The target was a thioredoxin domain-containing protein, or possibly one domain of it: MQVHLYSSSFCGACTATRAVIDQAAALVSNVDITEVNVAVHPEAAERADITATPTVVIENTAGEQVFRAEGVPTINQVLTSLALAL

The starting nanobody, numbered sequentially like the target, was: QVQLVETGGGLVQPGGSLRLSCAASGFTGEIYIEGWARQVPGKGLEWVSYIDSDGFTFYQSSVKGRFTISRDNAKSTVYLQMNSLKPEDTAVYYCARIVISLDSLGRLRLGKYWGQGTQVTVSS

The predicted pose of the binder on its target:
């Protein structure tokens, strides 16, 4: 399963989101985390229709989105999304 | 004893609407999702929509804008309003609940519960 974090530099909400993702991933095996800085990779952000940072997208192994949200997600939201992806 | 009971499936013409209901009983726990998955003929099981214990909702991209999930906590019932139905929505729809907890060793524990399924057929 894959977790995509779309972030920007010097972003406190992005730092908080990274911490939540790391905490949830420690409880679940086989999680691939990819962080995309939207200023460094604007074309990837545009293809994913990213309009705010942080944005978190979670996909199962088939590439199906099971979660997408802007802002800092709760640990429960990330855990339930990872459980859906299993 | 934990139960999930679906109702509301049936045969409908393209462009029509159906409302699925899922009555839940016997569940405990604070962290959960409840929602709908479907088994399309010839394909695997896929998530359609869910609502979590905090009220966050999610929709698969193919149904977003056409389907609406809602919950009545007083009745312990989750609804899926399906509008603008297409032949590709033909599937067995399963009510589902996932309960998440940590055991005494801090390990993640999942309880996955499924209803019996209700057939939805979209055909002229």
């Amino acid at each position: 399963m894959q977790v995509h974090l779309y972030s920007s530099s010097f972003c406190g909400a992005c730092t908080a989101t990274r911490a939540v993702i790391d905490q949830a991933a420690a409880l679940v095996s086989n999680v691939d985390i990819t962080e995309v800085n939207v200023a460094v990779h604007p074309e990837a952000a545009e293809r994913a229709d990213i309009t705010a940072t942080p944005t978190v997208v979670i996909e199962n192994t088939a590439g199906e989105q099971v979660f997408r949200a802007e802002g800092v997600p709760t640990i429960n939201q990330v855990l339930t999304s990872l459980a859906l992806a299993l | 004893q934990v139960q999930l009971v679906e109702t509301g499936g049936g045969l409908v013409q393209p462009g029509g609407s159906l409302r699925l209901s899922c009555a839940a009983s016997g569940f405990t726990g604070e962290i959960y999702i409840e929602g709908w998955a479907r088994q399309v003929p010839g394909k695997g099981l896929e998530w359609v929509s869910y609502i979590d214990s905090d009220g966050f909702t999610f929709y698969q991209s193919s149904v977003k804008g056409r389907f609406t999930i809602s919950r009545d906590n007083a009745k312990s019932t989750v609804y899926l309003q399906m509008n603008s139905l297409k032949p590709e929505d033909t599937a067995v729809y399963y009510c589902a609940r996932i309960v998440i907890s940590l055991d005494s060793l801090g390990r993640l524990r999942l309880g996955k519960y499924w209803g019996q399924g209700t057939q939805v057929t979209v055909s002229s």

Nothing here was measured at the bench: all structures and effects on binding were computed predictions.

## Mutant 1: Lys112Phe

Lys112, in the binder's CDR3, only grazed target Ala83 and Leu86. Changing it to phenylalanine was predicted to weaken binding. The mutant could not be placed reliably on the target, so there were no contacts to explain the loss.

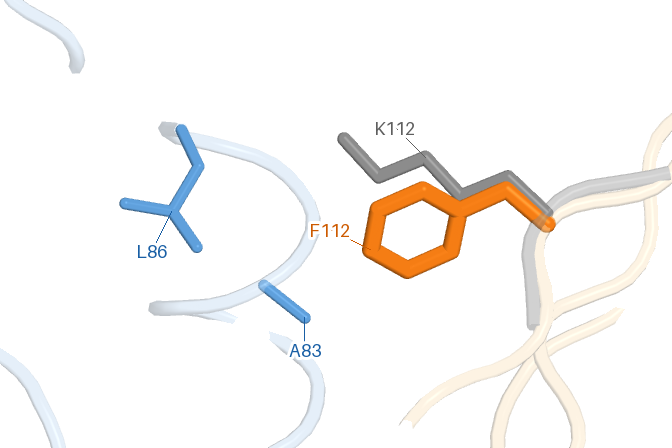
Lys112Phe overlaid on the earlier pose, with the old side chain gray, the new one orange, and target Ala83 and Leu86 blue. Each close-up shows one of several predicted models, with close polar atoms joined by dashes; the text goes by what most predictions agree on, which may be fewer bonds.

## Mutant 2: Ile31Ser

Ile31 in CDR1 rested against target Asn76, a helix residue. With serine there, the nanobody was a poorer predicted binder. Its position on the target became uncertain, perhaps because a small polar side chain could not replace the packing surface of isoleucine.

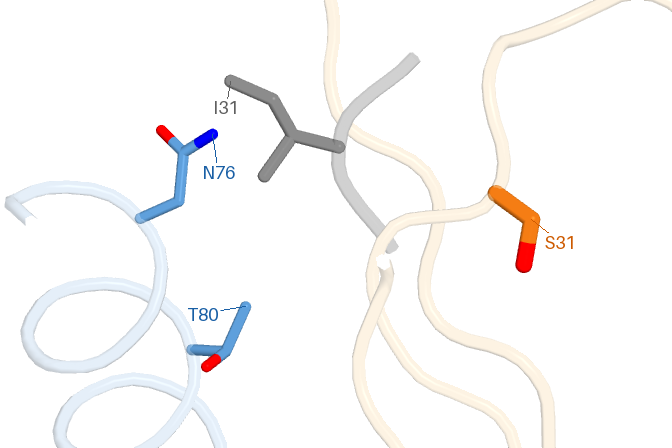
Ile31Ser overlaid on the earlier pose beside target Asn76 and Thr80.

## Mutant 3: Leu110Val

Leu110 in CDR3 packed against target Ala83, farther along that helix. The valine mutant was a far better predicted binder and became the template, the design on which further changes were made. Val110 still met Ala83, while binder Glu46 no longer sat near the like charge of target Glu64. The shorter side chain may have let the nanobody settle into a position with less repulsion.

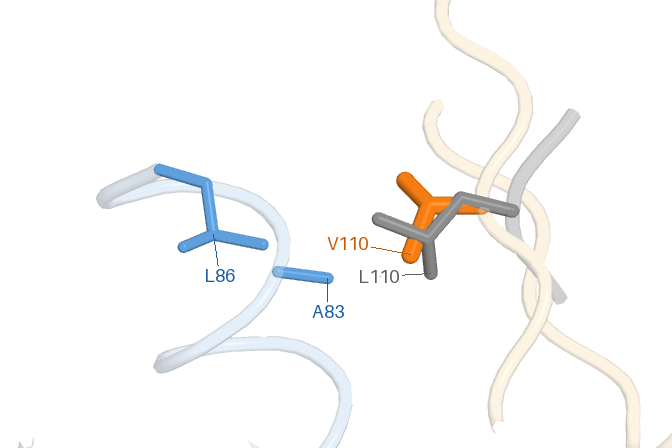
Leu110Val with target Ala83 and Leu86.

## Mutant 4: Arg107Trp/Lys112Phe

Both changes put aromatic rings in CDR3. Arg107 had no consistent target partner, whereas Lys112 now hydrogen-bonded to the backbone of target Ala83 and Leu86. Together, the changes were predicted to weaken binding greatly. No dependable binding mode emerged. A phenylalanine side chain cannot make those bonds, which is a likely cause, though the tryptophan may also have contributed.

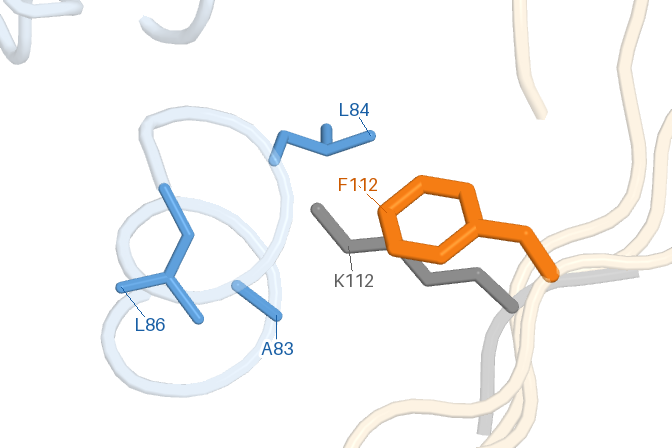
The Lys112Phe change near target Ala83, Leu84 and Leu86.

## Mutant 5: Asp52Asn/Lys112Phe

Asp52 in CDR2 lightly touched target Gln77, and Lys112 made the backbone bonds just described. This double mutant was a poorer predicted binder. Phe112 packed against target Leu86, and Asn52 brushed target Asn76, Gln77 and Thr80. Binder Ser53 and Asp54 gained hydrogen bonds to target Asn76 and Thr74, respectively, but binder Glu46 again approached target Glu64. That repulsion and the lost lysine bonds probably outweighed the gains.

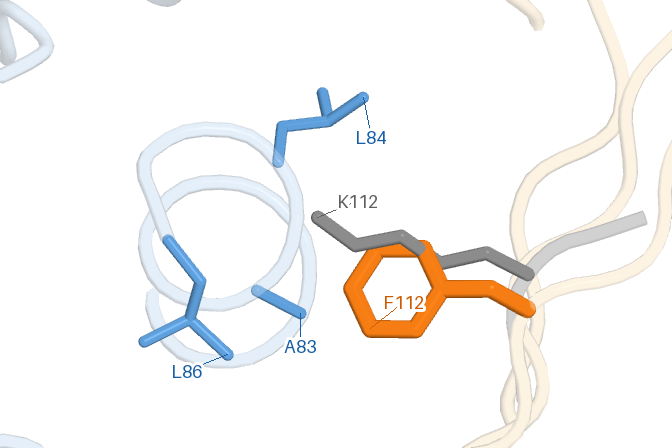
Target Ala83, Leu84 and Leu86 around the Lys112Phe change.

## Mutant 6: Ile100Val

Ile100 in CDR3 lay against Leu79 and Thr80 of the target helix. Trimming it to valine was predicted to strengthen binding, and the change joined Leu110Val in the template. Val100 kept only the Thr80 contact. Losing a contact does not explain a gain, although a smaller branched residue may have fitted the helix more comfortably.

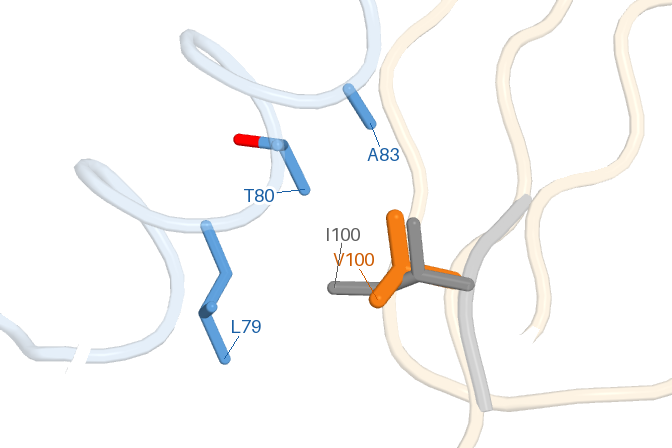
Ile100Val with target Leu79, Thr80 and Ala83.

## Mutant 7: Lys112Phe

In the updated template, Lys112 hydrogen-bonded to the backbone of target Ala83, Leu84 and Leu86. Phenylalanine alone made a far poorer predicted binder, with no trustworthy placement on the target. Those target residues lie at and just beyond the end of a helix, where backbone carbonyls lack their usual partners. A positively charged lysine is well suited to capping them, which likely explains the cost of removing it.

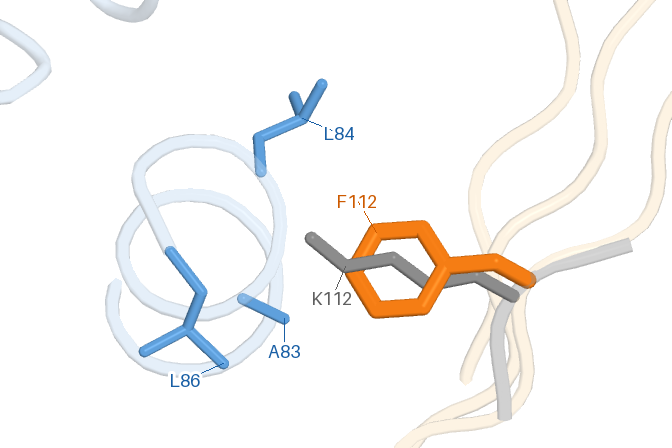
Lys112Phe beside target Ala83, Leu84 and Leu86.

## Mutant 8: Asp52Leu

Asp52, still in only glancing contact with target Gln77, was exchanged for hydrophobic leucine. The change was predicted to weaken binding sharply. Leu52 packed against target Gln77 and Thr80, but CDR3 contacts were rearranged. Binder Leu108 gained a backbone bond to target Leu27 and packing with Val28 and Ala83. Meanwhile, binder Ile98 and Lys112 lost their interactions with target Ala83, and binder Val100 lost target Thr80. The local gain seems to have come at the expense of CDR3's fit along the helix.

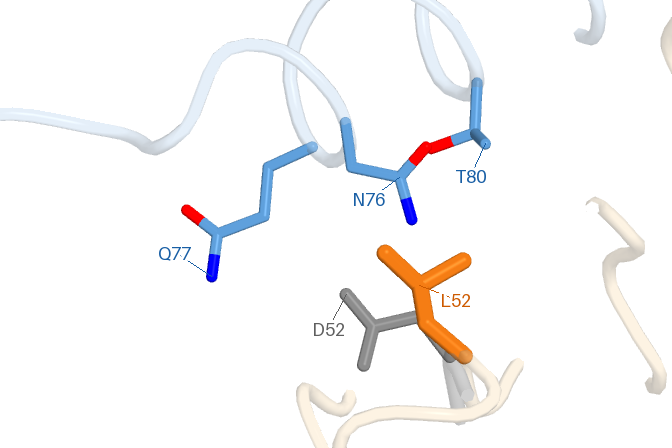
Asp52Leu with target Asn76, Gln77 and Thr80.

## Mutant 9: Val99Asp/Leu102Ile

In CDR3, Val99 had no lasting target contact, and Leu102 just reached target Leu27. Changing both gave a better predicted binder, which became the template. Asp99 likewise had no steady partner, and Ile102 still only skimmed Leu27. The contacts do not explain the improvement, and neither change can be credited alone.

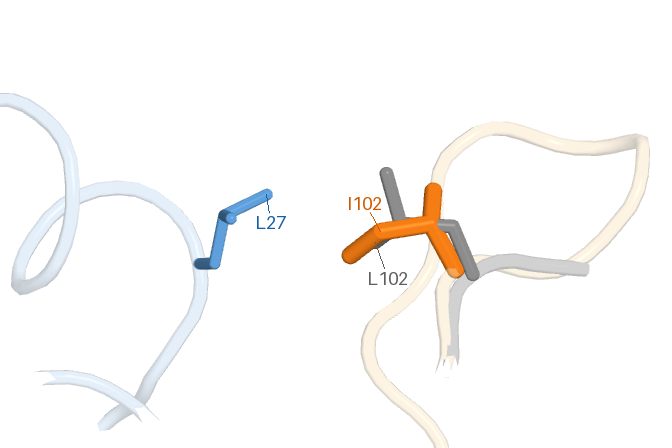
The Leu102Ile change next to target Leu27.

## Mutant 10: Lys112Phe

Phenylalanine was tried on this template too, where Lys112 retained its bonds to the backbone of target Ala83, Leu84 and Leu86. The result was a much poorer predicted binder. Phe112 made only a faint contact with Ala83, apparently little compensation for the lost hydrogen bonds.

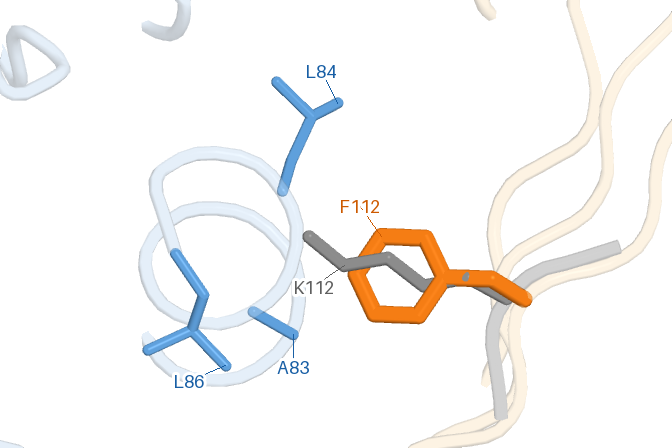
Lys112Phe shown with target Ala83, Leu84 and Leu86.

## Mutant 11: Asp52Leu

Leucine again replaced Asp52, which grazed target Gln77, this time with Val99Asp/Leu102Ile present. Predicted binding was essentially unchanged, and the template kept its aspartate. Leu52 packed against target Gln77 and Thr80 as before, but the CDR3 contacts survived. The revised loop may have tolerated leucine better, although the added packing brought no net benefit in either background.

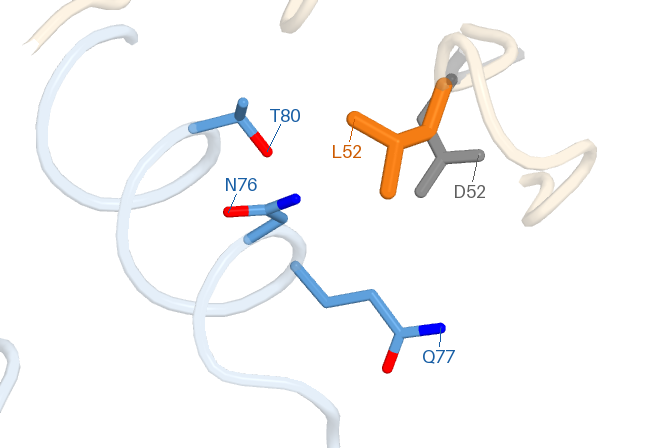
Asp52Leu beside target Asn76, Gln77 and Thr80.

## Mutant 12: Tyr50Phe/Phe58Tyr

These changes removed a hydroxyl from one CDR2 ring and added one to another. Tyr50 hydrogen-bonded to the backbone of target Val66 and packed against Leu84, while Phe58 covered Val66 and Phe67 on a target strand. The pair was predicted to weaken binding substantially.

Phe50 kept the Leu84 contact but lost the hydrogen bond, and Tyr58 had no stable contact. Binder Trp47 lost its backbone bond to target Glu64, and Lys112 lost its bonds to target Ala83 and Leu86. New contacts from binder Asp54, Ile102 and Leu108 to target Thr74, Leu27 and Val28, respectively, did not compensate. Loosening the hold on the strand probably shifted the nanobody, though either change could have been responsible.

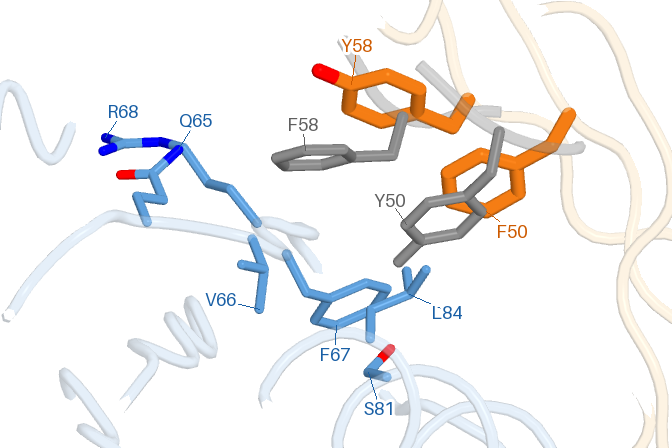
Tyr50Phe/Phe58Tyr with target Gln65, Val66, Phe67, Arg68, Ser81 and Leu84.

## Mutant 13: Lys112Val

Small, branched valine replaced the lysine that bonded to the backbone of target Ala83, Leu84 and Leu86. This mutant was a far poorer predicted binder. Val112 made no persistent target contact, suggesting that the earlier trouble with phenylalanine went beyond its bulk.

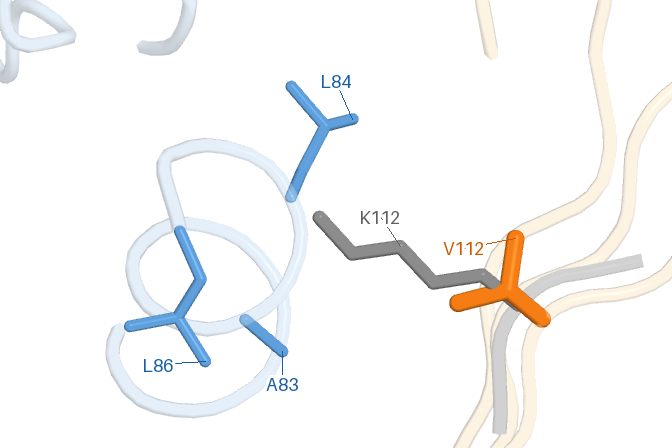
Lys112Val with target Ala83, Leu84 and Leu86.

## Mutant 14: Lys112Ile

Isoleucine, one carbon larger than valine, took the place of the same backbone-bonding lysine. It too was predicted to weaken binding severely. Ile112 found no regular partner on the target. Every nonpolar replacement had lost ground, consistent with a need for lysine's reach and charged tip.

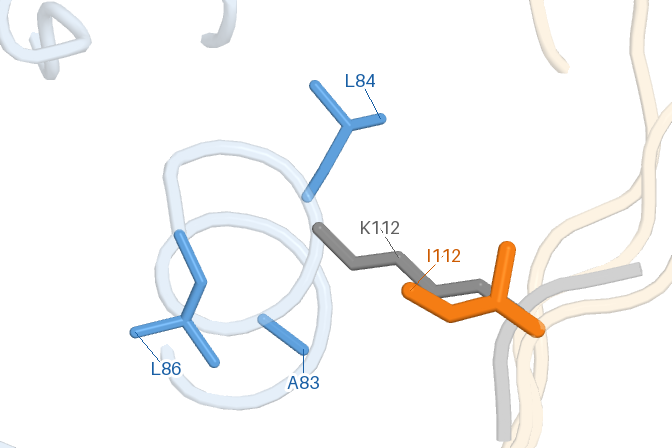
Lys112Ile with target Ala83, Leu84 and Leu86.

## Mutant 15: Phe56Asp

Phe56 in CDR2 bridged the target's strand and helix, packing against Phe67, Ala69 and Gln77. Aspartate made the nanobody a much poorer predicted binder. Asp56 hydrogen-bonded to Gln77, but the packing was gone. A short, charged side chain was probably ill suited to this largely nonpolar patch.

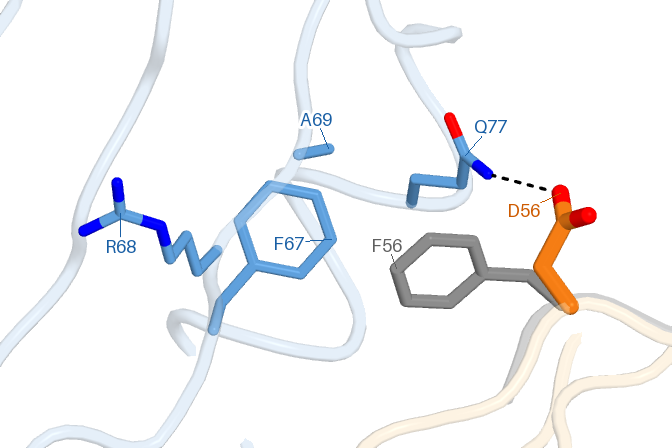
Phe56Asp with target Phe67, Arg68, Ala69 and Gln77.

## Mutant 16: Phe56Tyr

This change added a hydroxyl to the ring that sat against target Phe67, Ala69 and Gln77. It was predicted to weaken binding, though less than aspartate had. Tyr56 kept the Phe67 contact and bonded to the backbone of target Arg68, while binder Phe58 gained packing with target Gln65. Packing against Ala69 and Gln77 was lost, so both replacements suggest that snug coverage mattered more here than a hydrogen bond.

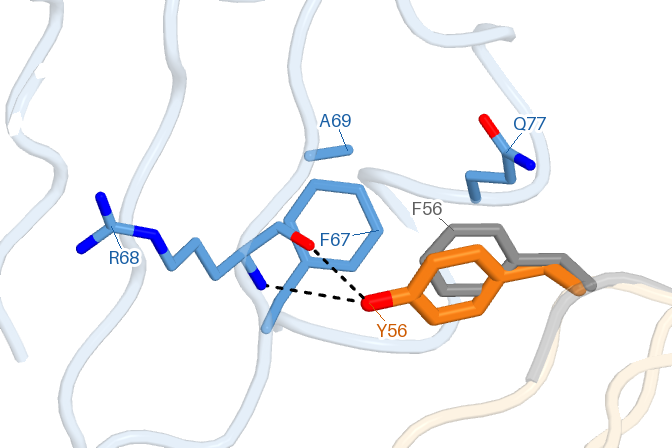
Phe56Tyr with target Phe67, Arg68, Ala69 and Gln77.

## The final design and the target's preferences

The best design was mutant 9, carrying Val99Asp/Ile100Val/Leu102Ile/Leu110Val. It was a far better predicted binder than the starting nanobody, although its interface was modelled with only moderate confidence.

Its sequence was: QVQLVETGGGLVQPGGSLRLSCAASGFTGEIYIEGWARQVPGKGLEWVSYIDSDGFTFYQSSVKGRFTISRDNAKSTVYLQMNSLKPEDTAVYYCARIDVSIDSLGRLRVGKYWGQGTQVTVSS

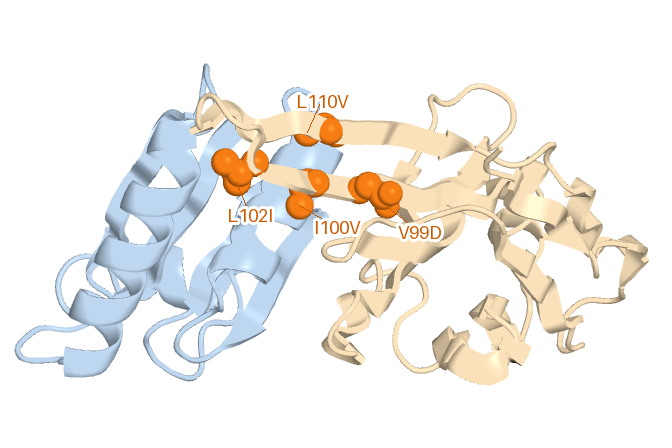
The final complex, with the target pale blue, the binder pale orange, and side chains that differ from the start as orange spheres.

The predictions favored a binder that engaged both the target's last helix and the strand around Phe67. Along the helix, binder Ile31, Ile33, Ile98, Val100 and Val110 supplied branched hydrophobic side chains, with valine preferred to the larger starting residues at 100 and 110. At the helix end, binder position 112 called for lysine, a long, charged donor able to reach the target backbone.

On the strand side, the predictions favored keeping the binder's aromatics: Trp47 against target Glu64 and Leu84, Tyr50 bonded to the Val66 backbone, and Phe56 and Phe58 around Phe67. Binder Asp99 and Ile102 helped as a pair, for unclear reasons.

The changes to avoid were nonpolar residues at 112, serine at 31, added polarity at 56 and the combined Tyr50Phe/Phe58Tyr swap, while leucine at 52 was neutral at best. In these predictions, a new contact did not make up for losing the lysine's hydrogen bonds or the aromatic packing.